# Editing a nanobody against a CYTH domain protein

The target, a CYTH domain-containing protein from Actinomycetes: MVAVGTETWRRTPGQGKYAKPERERRFLVTGTPEPLEQSRLIEDRYLDGGTLRVRAVRGEGEPVFKLTQKVRPDVDDPSIVAITNLYLSEDEYRMLVALPGADLVKTRSLCAGFAVDVFHGPLAGLVLAEVEVEDLEADLVLPAWLGAEVTRDDRYSGGALAAGRAVI

The starting nanobody (VHH), 119 residues long: QVQLAETGGGLVQPGGARTLSCAASESKVSDLVMGWYRQAPGKPRELVAEIYFSNFTSYGDSLKGRFTISRDNAANTVNLQMNNLAPEDTALYYCNALKFYPDGPSNYWGQGTQVTVSS

Co-folded model of the target and the binder:
Amino acid sequence: MVAVGTETWRRTPGQGKYAKPERERRFLVTGTPEPLEQSRLIEDRYLDGGTLRVRAVRGEGEPVFKLTQKVRPDVDDPSIVAITNLYLSEDEYRMLVALPGADLVKTRSLCAGFAVDVFHGPLAGLVLAEVEVEDLEADLVLPAWLGAEVTRDDRYSGGALAAGRAVI
Amino acid sequence: QVQLAETGGGLVQPGGARTLSCAASESKVSDLVMGWYRQAPGKPRELVAEIYFSNFTSYGDSLKGRFTISRDNAANTVNLQMNNLAPEDTALYYCNALKFYPDGPSNYWGQGTQVTVSS
């Protein structure tokens, strides 16, 4: 008998129907994106020893809390991740954010279809732009305020930035 | 408009301690990203500490362990505890707040409070 894929009950991180592919292109921002819309603060803790990130999103209105698991199907390609998300109550967020990890804080805004991230704290001065795509090879219209594409540069992943592994 | 008032500055001896306080008005400190910056004469303004909504904090280089930022929602203040002060810590200390509006964030600054560490 030949087993096809995984057993129905056995899964490892990033496997199964709840993990979805996320394909993103990522750029340095060297100009001034305008107009900015829907600006909000994102507070991330990348939990030690694993693939989990606890996130709070704060702006006008009620905060949003989320637990995310990101796993790379191909360790050599940071542009594609298998991502699983679930929303948290505030109490669940407080429980999980108490775990040890590395912190990353940024202001995210929308501009010209991109998510523009302005980093705070030790990463102050760094600005990145991201766009989710269905096809990494698709042509994009690139605003003039974008700099170098860093899609496949692992130093600009959220985990690397939180850990202080990026050279800015 | 968010208004910030710093208190707690003054003269302190080397090795001493001091607590700065920043009172906010027109907004709750729980709705703000709050921080302390300092500027010595002839030097650029530099980060001392920031506190975010979920008690995440950032500190300027080599200040962690000596300086501690905290938020007091009941008093509507953000405080900076400074320990083991040295003459290099002499500066004008500014409170900063970042508030989010529908069309983007805005920074607000206090007028500053002087801390002078004498020998």

Residues are numbered sequentially along each chain, not by an antibody scheme. The site spanned target strand residues, including L41, E43, R58, V105 and T107, along with helical Y93 and V97 and loop residues such as E60 and H120. The nanobody met it mainly through Y52, F53, S54 and F56 in CDR2 and F100, P102 and P105 in CDR3.

All structures and effects on binding described here were computational predictions, not measurements. Each mutant was made from and compared with the template, the best design up to that point.

## 1. Y52K

Replacing the binder's Y52 with lysine gave a far poorer predicted binder. The CDR2 tyrosine had rested against target V105 and H120, and the mutant could not be placed reliably on the target. A flexible, charged chain was probably a poor substitute for a broad ring on this partly nonpolar patch.

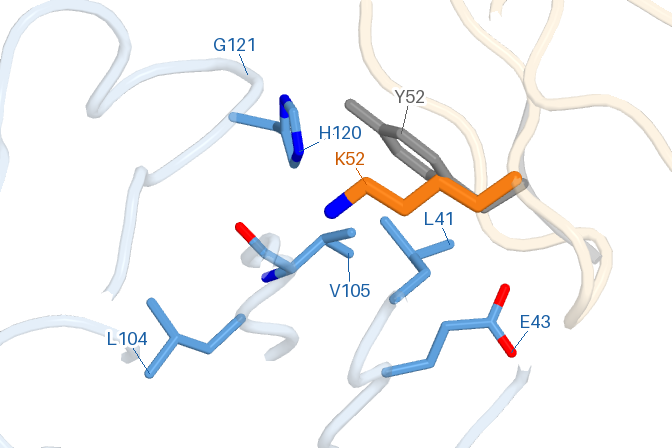
Y52K laid onto the template's pose near target V105 and H120, with the old side chain gray, the new one orange and target residues blue. Dashes in these pictures mark polar contacts in a single prediction; only those that persist from model to model count as bonds in the text.

## 2. G104D

The CDR3 edit G104D greatly reduced predicted binding. G104 had only grazed target S39, so its contacts did not explain why the mutant lacked a dependable pose. Glycine permits backbone angles that other residues disfavor, and the loop may have needed that freedom.

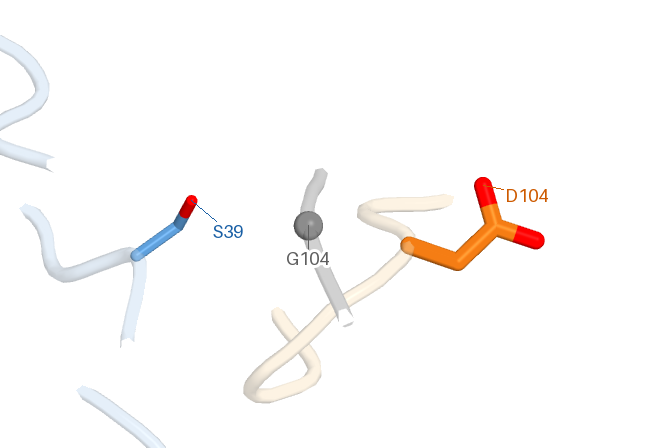
G104D beside target S39.

## 3. F53E, Y101S and P102Y

With F53E, Y101S and P102Y together, the nanobody ranked far worse. F53 had packed against target L41 and R58 and made a backbone hydrogen bond to target E43. In CDR3, P102 had leaned on target E60, which Y101 only brushed. No convincing complex emerged. Putting a carboxylate beside the target's leucine was a plausible cause, though the edits could not be separated.

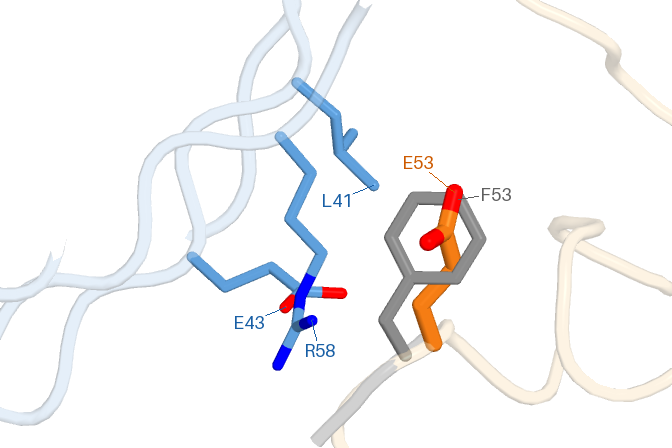
F53E with target L41, E43 and R58.

## 4. Y52N, S58V and L98D

Predicted binding was much weaker after Y52N, S58V and L98D, and the mutant's placement was uncertain. S58 had lain at the fringe of target G121 and P122, and L98 had scarcely reached target H120. Y52 had made the firmest contacts of the three, with target V105 and H120. A small amide may have covered them poorly, although the new charge at binder position 98 could also have hurt.

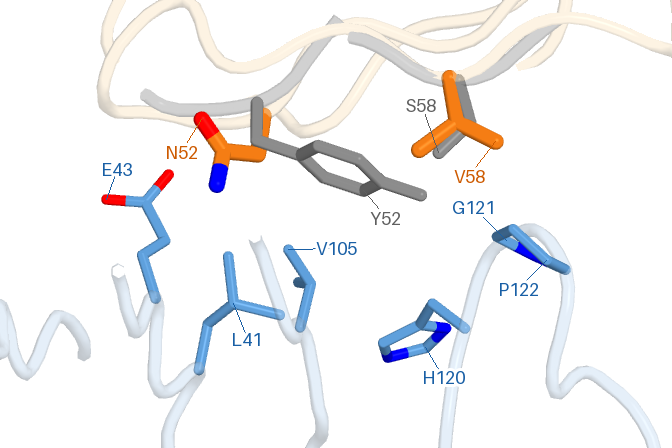
Y52N and S58V overlaid on the template's pose, with target V105, H120, G121 and P122.

## 5. F56Y, D103N and P105F

The mutant carrying F56Y, D103N and P105F was a much poorer predicted binder. F56 had nestled among target E43, D44, R45, V97 and D103. The binder's own D103 had just reached target L36, while its P105 lay against target T107. Without a trustworthy pose, the effect of an added hydroxyl could not be distinguished from that of a lost charge or a less rigid CDR3.

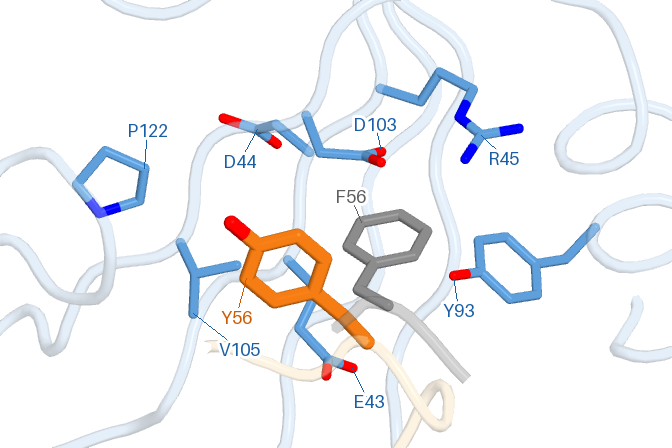
F56Y among target E43, D44, R45 and D103.

## 6. Y52D, F56W and F100L

Combining Y52D, F56W and F100L sharply reduced predicted binding. Three aromatic contacts changed at once: Y52 on target V105 and H120, F56 on the patch around target R45, and F100 on target R40, L41 and T107. The mutant found no clear docking position. Removing two rings and enlarging another probably spoiled the fit, but no single edit could be blamed.

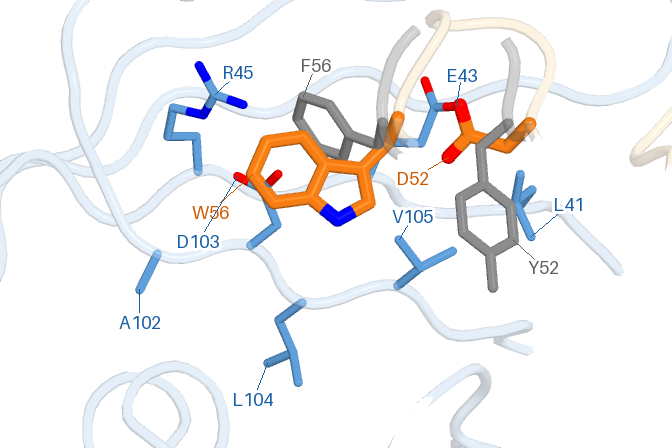
F56W and Y52D laid onto the template's pose, with target L41, E43, R45, D103 and V105.

## 7. S54K, F56E and G104Y

The edits S54K, F56E and G104Y ranked far worse than the template. S54 had hydrogen-bonded to target E43, R58 and Y93, a compact arrangement that a long lysine was unlikely to reproduce. Glutamate at binder position 56 would have faced the acidic target residues E43, D44 and D103, and CDR3 again lost its glycine. Any of these could have accounted for the lack of a credible pose.

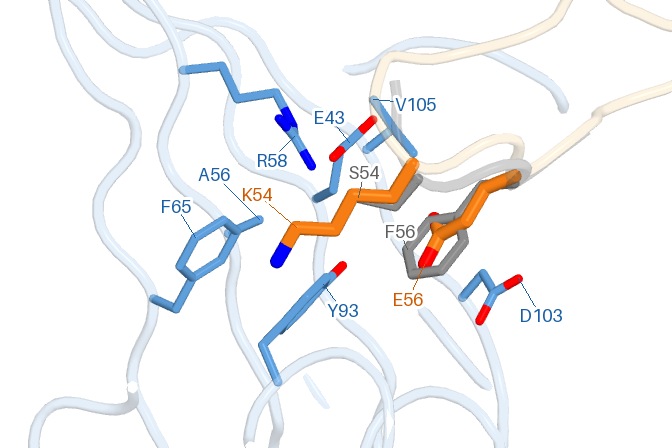
F56E and S54K on the template's pose, with target E43, R58, Y93 and D103.

## 8. E50D, F53K and F56Y

E50D, F53K and F56Y were together expected to hurt binding badly. E50 had made only glancing contact with target G121, whereas F53 and F56 had both been packed into the site. Lysine at binder position 53 would have brought positive charge toward target L41 and R58, perhaps trading nonpolar contact for repulsion. The complex was too uncertain to confirm this.

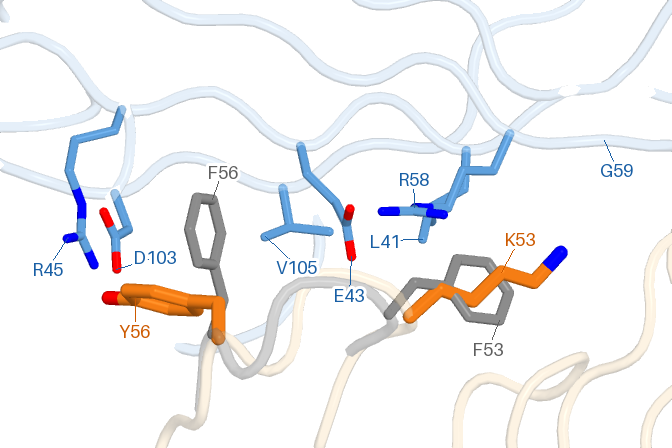
F56Y and F53K overlaid on the template's pose, with target L41, E43, R45, R58 and D103.

## 9. S54D, F56W and P102Y

Predicted binding fell steeply with S54D, F56W and P102Y, and no reliable new contacts could be read. Aspartate would have set a negative charge beside target E43, the serine's former hydrogen-bond partner. Bulkier rings near target R45 and E60 may have added to the difficulty.

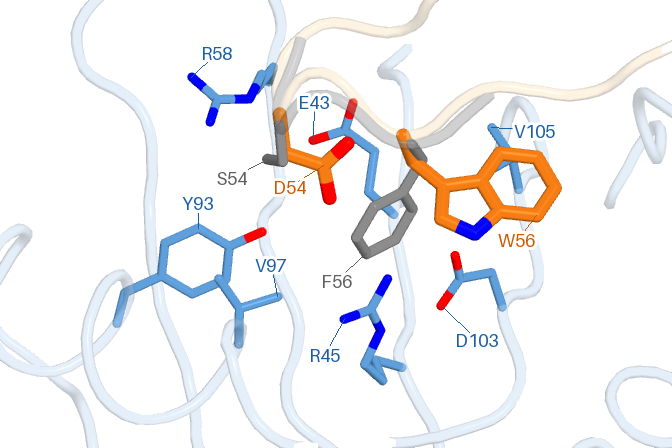
F56W and S54D on the template's pose, with target E43, R45, R58 and Y93.

## 10. S54L

On its own, S54L made a far poorer predicted binder, so the starting design remained the template. Serine had fitted against target Y93 while hydrogen-bonding to it and to target E43 and R58. Leucine, which yielded no settled pose, is larger and has no hydroxyl. The position appeared to need small size, polarity or both.

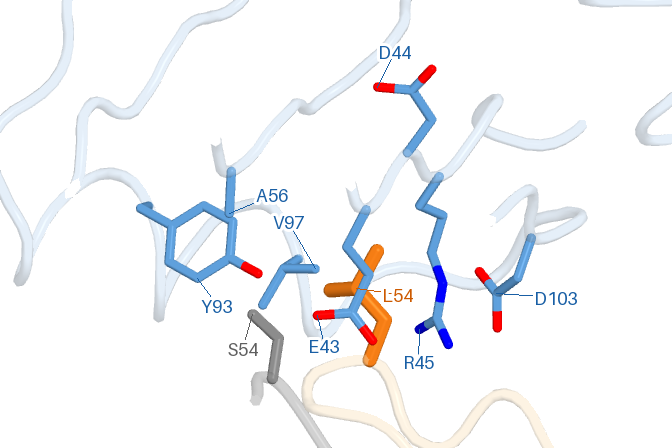
S54L with target E43, D44, R45 and Y93.

## 11. F100Y

Predicted binding was far stronger with F100Y, and this mutant became the template. Y100 kept the ring's packing against target R40, L41 and T107 and added a hydrogen bond to T107. Threonine offers both a methyl group and a hydroxyl, which probably made tyrosine a good match.

The interface also shifted elsewhere. Binder P102 gained a backbone hydrogen bond to target S39, and binder F56 left target E43 while gaining contact with target V105 and G121. Binder S54 lost its hydrogen bonds to target R58 and Y93, suggesting that these were dispensable.

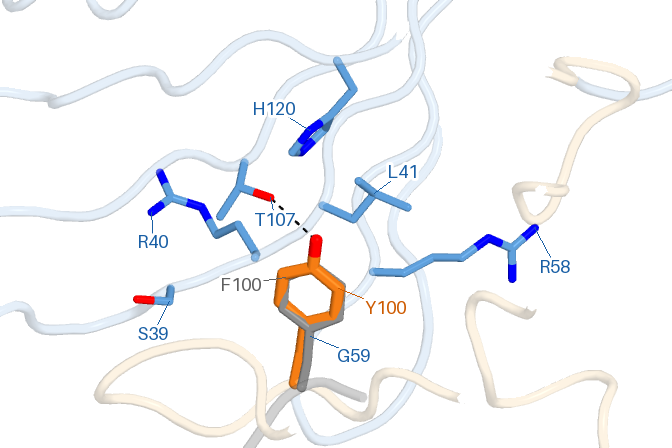
F100Y with target S39, R40, L41 and T107.

## 12. F53S

Against the new template, F53S ranked far worse. The phenyl ring had lain against target L41, E43 and R58, and with serine the nanobody had no well-defined placement. Serine could in principle have kept the backbone hydrogen bond to target E43, so lost side-chain packing was the likelier cause. That reading also fitted the earlier mutants containing F53E and F53K.

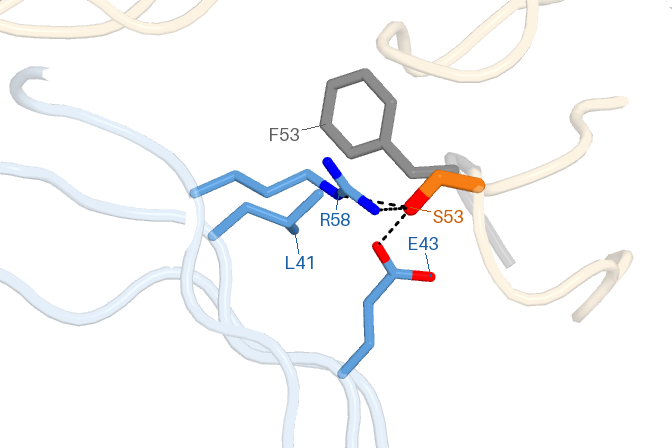
F53S beside target L41, E43 and R58.

## 13. N55G, F56M and Y101T

Together, N55G, F56M and Y101T improved predicted binding, and all three were carried forward with F100Y. F56 had contacted target D103, V105 and G121, whereas M56 lay along target E43, R45 and D103. G55 lightly touched target E43, where N55 had made no consistent contact, and T101 brushed target E60 but no longer target S39.

Elsewhere, binder D31 gained a salt bridge with target R58, binder V33 packed against target L41, and binder Y52 reached target E43. Binder F53 gave up its packing and backbone hydrogen bond with that glutamate. Flexible methionine and glycine may have let CDR2 settle differently, but the gain belonged to the edits as a group.

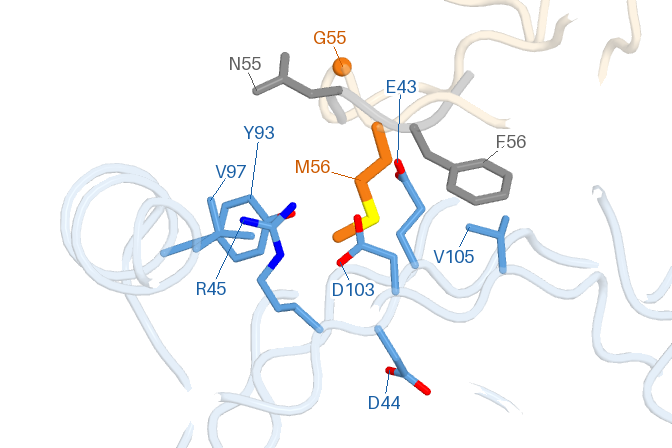
F56M and N55G with target E43, R45, D103 and V105.

## 14. Y52K, S54K and T101K

Introducing Y52K, S54K and T101K left predicted binding much weaker. In this template, Y52 had touched target L41, E43, V105 and H120, while S54 had hydrogen-bonded to target E43 and rested on target Y93. T101 had been peripheral. The mutant could not be positioned with confidence, in keeping with the earlier result for Y52K alone.

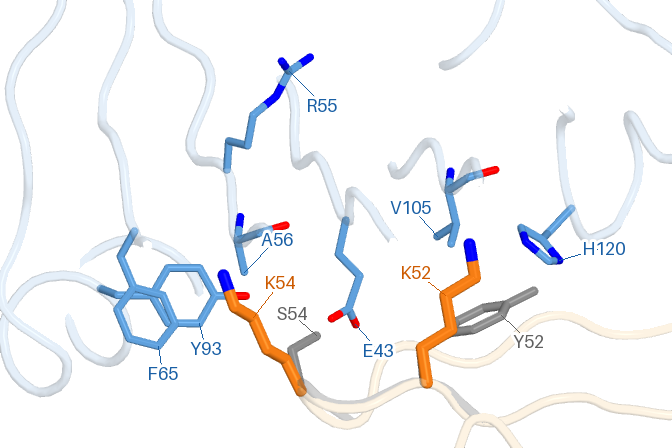
Y52K and S54K laid onto the template's pose, with target E43, Y93, V105 and H120.

## 15. P102S

Predicted binding was essentially unchanged by P102S, and the template kept its proline. Packing against target E60 gave way to a backbone hydrogen bond with the same residue. One modest interaction seemed to compensate for the other.

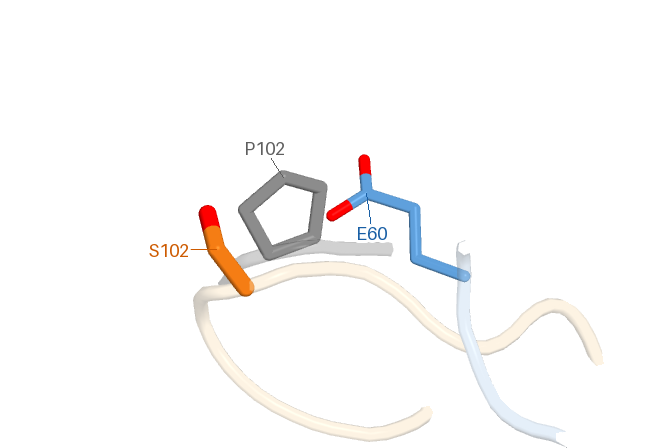
P102S beside target E60.

## 16. E50L, F53R and Y100W

A far poorer predicted binder resulted from E50L, F53R and Y100W. Leucine could not replace the hydrogen bond from binder E50 to the backbone of target G121. Arginine at binder position 53 would have faced the like charge of target R58, and tryptophan lacked the hydroxyl that presumably linked Y100 to target T107. With no dependable pose, their separate costs remained unknown.

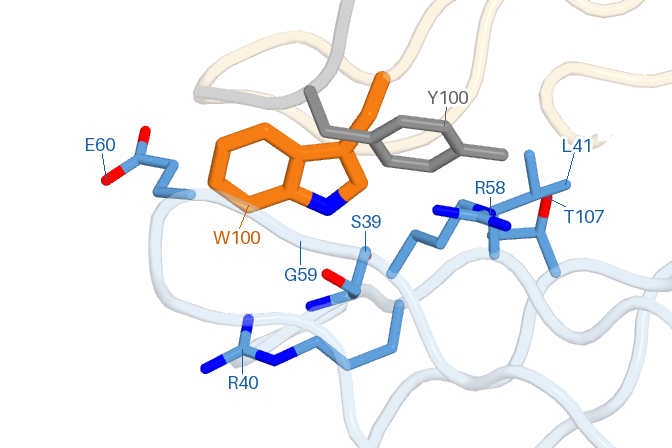
Y100W with target S39, R40, L41, G59 and T107.

## The resulting design and the target's preferences

The best design overall was mutant 13, which carried N55G, F56M, F100Y and Y101T. It ranked far better than the starting nanobody, and its interface was predicted with confidence.

Its sequence: QVQLAETGGGLVQPGGARTLSCAASESKVSDLVMGWYRQAPGKPRELVAEIYFSGMTSYGDSLKGRFTISRDNAANTVNLQMNNLAPEDTALYYCNALKYTPDGPSNYWGQGTQVTVSS

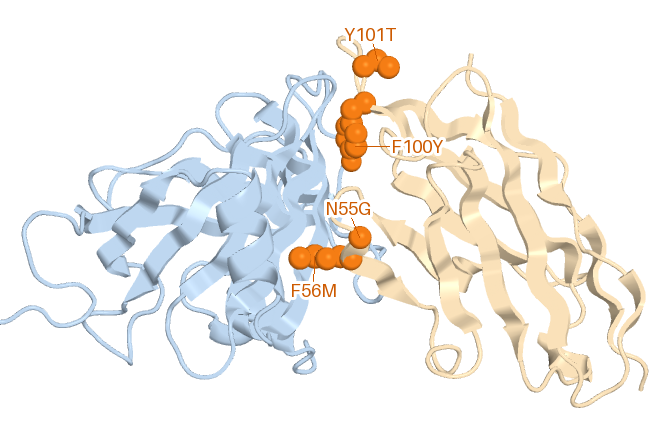
The whole final complex, with the target pale blue, the binder pale orange and side chains that differ from the start as orange spheres.

The predictions favored an interface carried by binder positions 52, 53, 54, 56 and 100. Aromatic rings suited three of them: Y52 over target V105 and H120, F53 against target L41 and R58, and Y100 on target R40 and L41, with a hydrogen bond to target T107. Binder position 54 favored a small, polar serine beside target E43. Methionine served at binder position 56, although only G55 and T101 were tested alongside it. Around this core, binder D31 paired with target R58 and binder E50 with the backbone of target G121, while binder position 102 accepted proline or serine.

Single edits argued against lysine at binder position 52, serine at 53, leucine at 54 and aspartate in place of G104. Combined edits suggested, less directly, avoiding charged side chains throughout binder positions 52 to 54. Despite the site's many charges, the predictions favored neutral rings and well-placed hydroxyls at the center of the interface.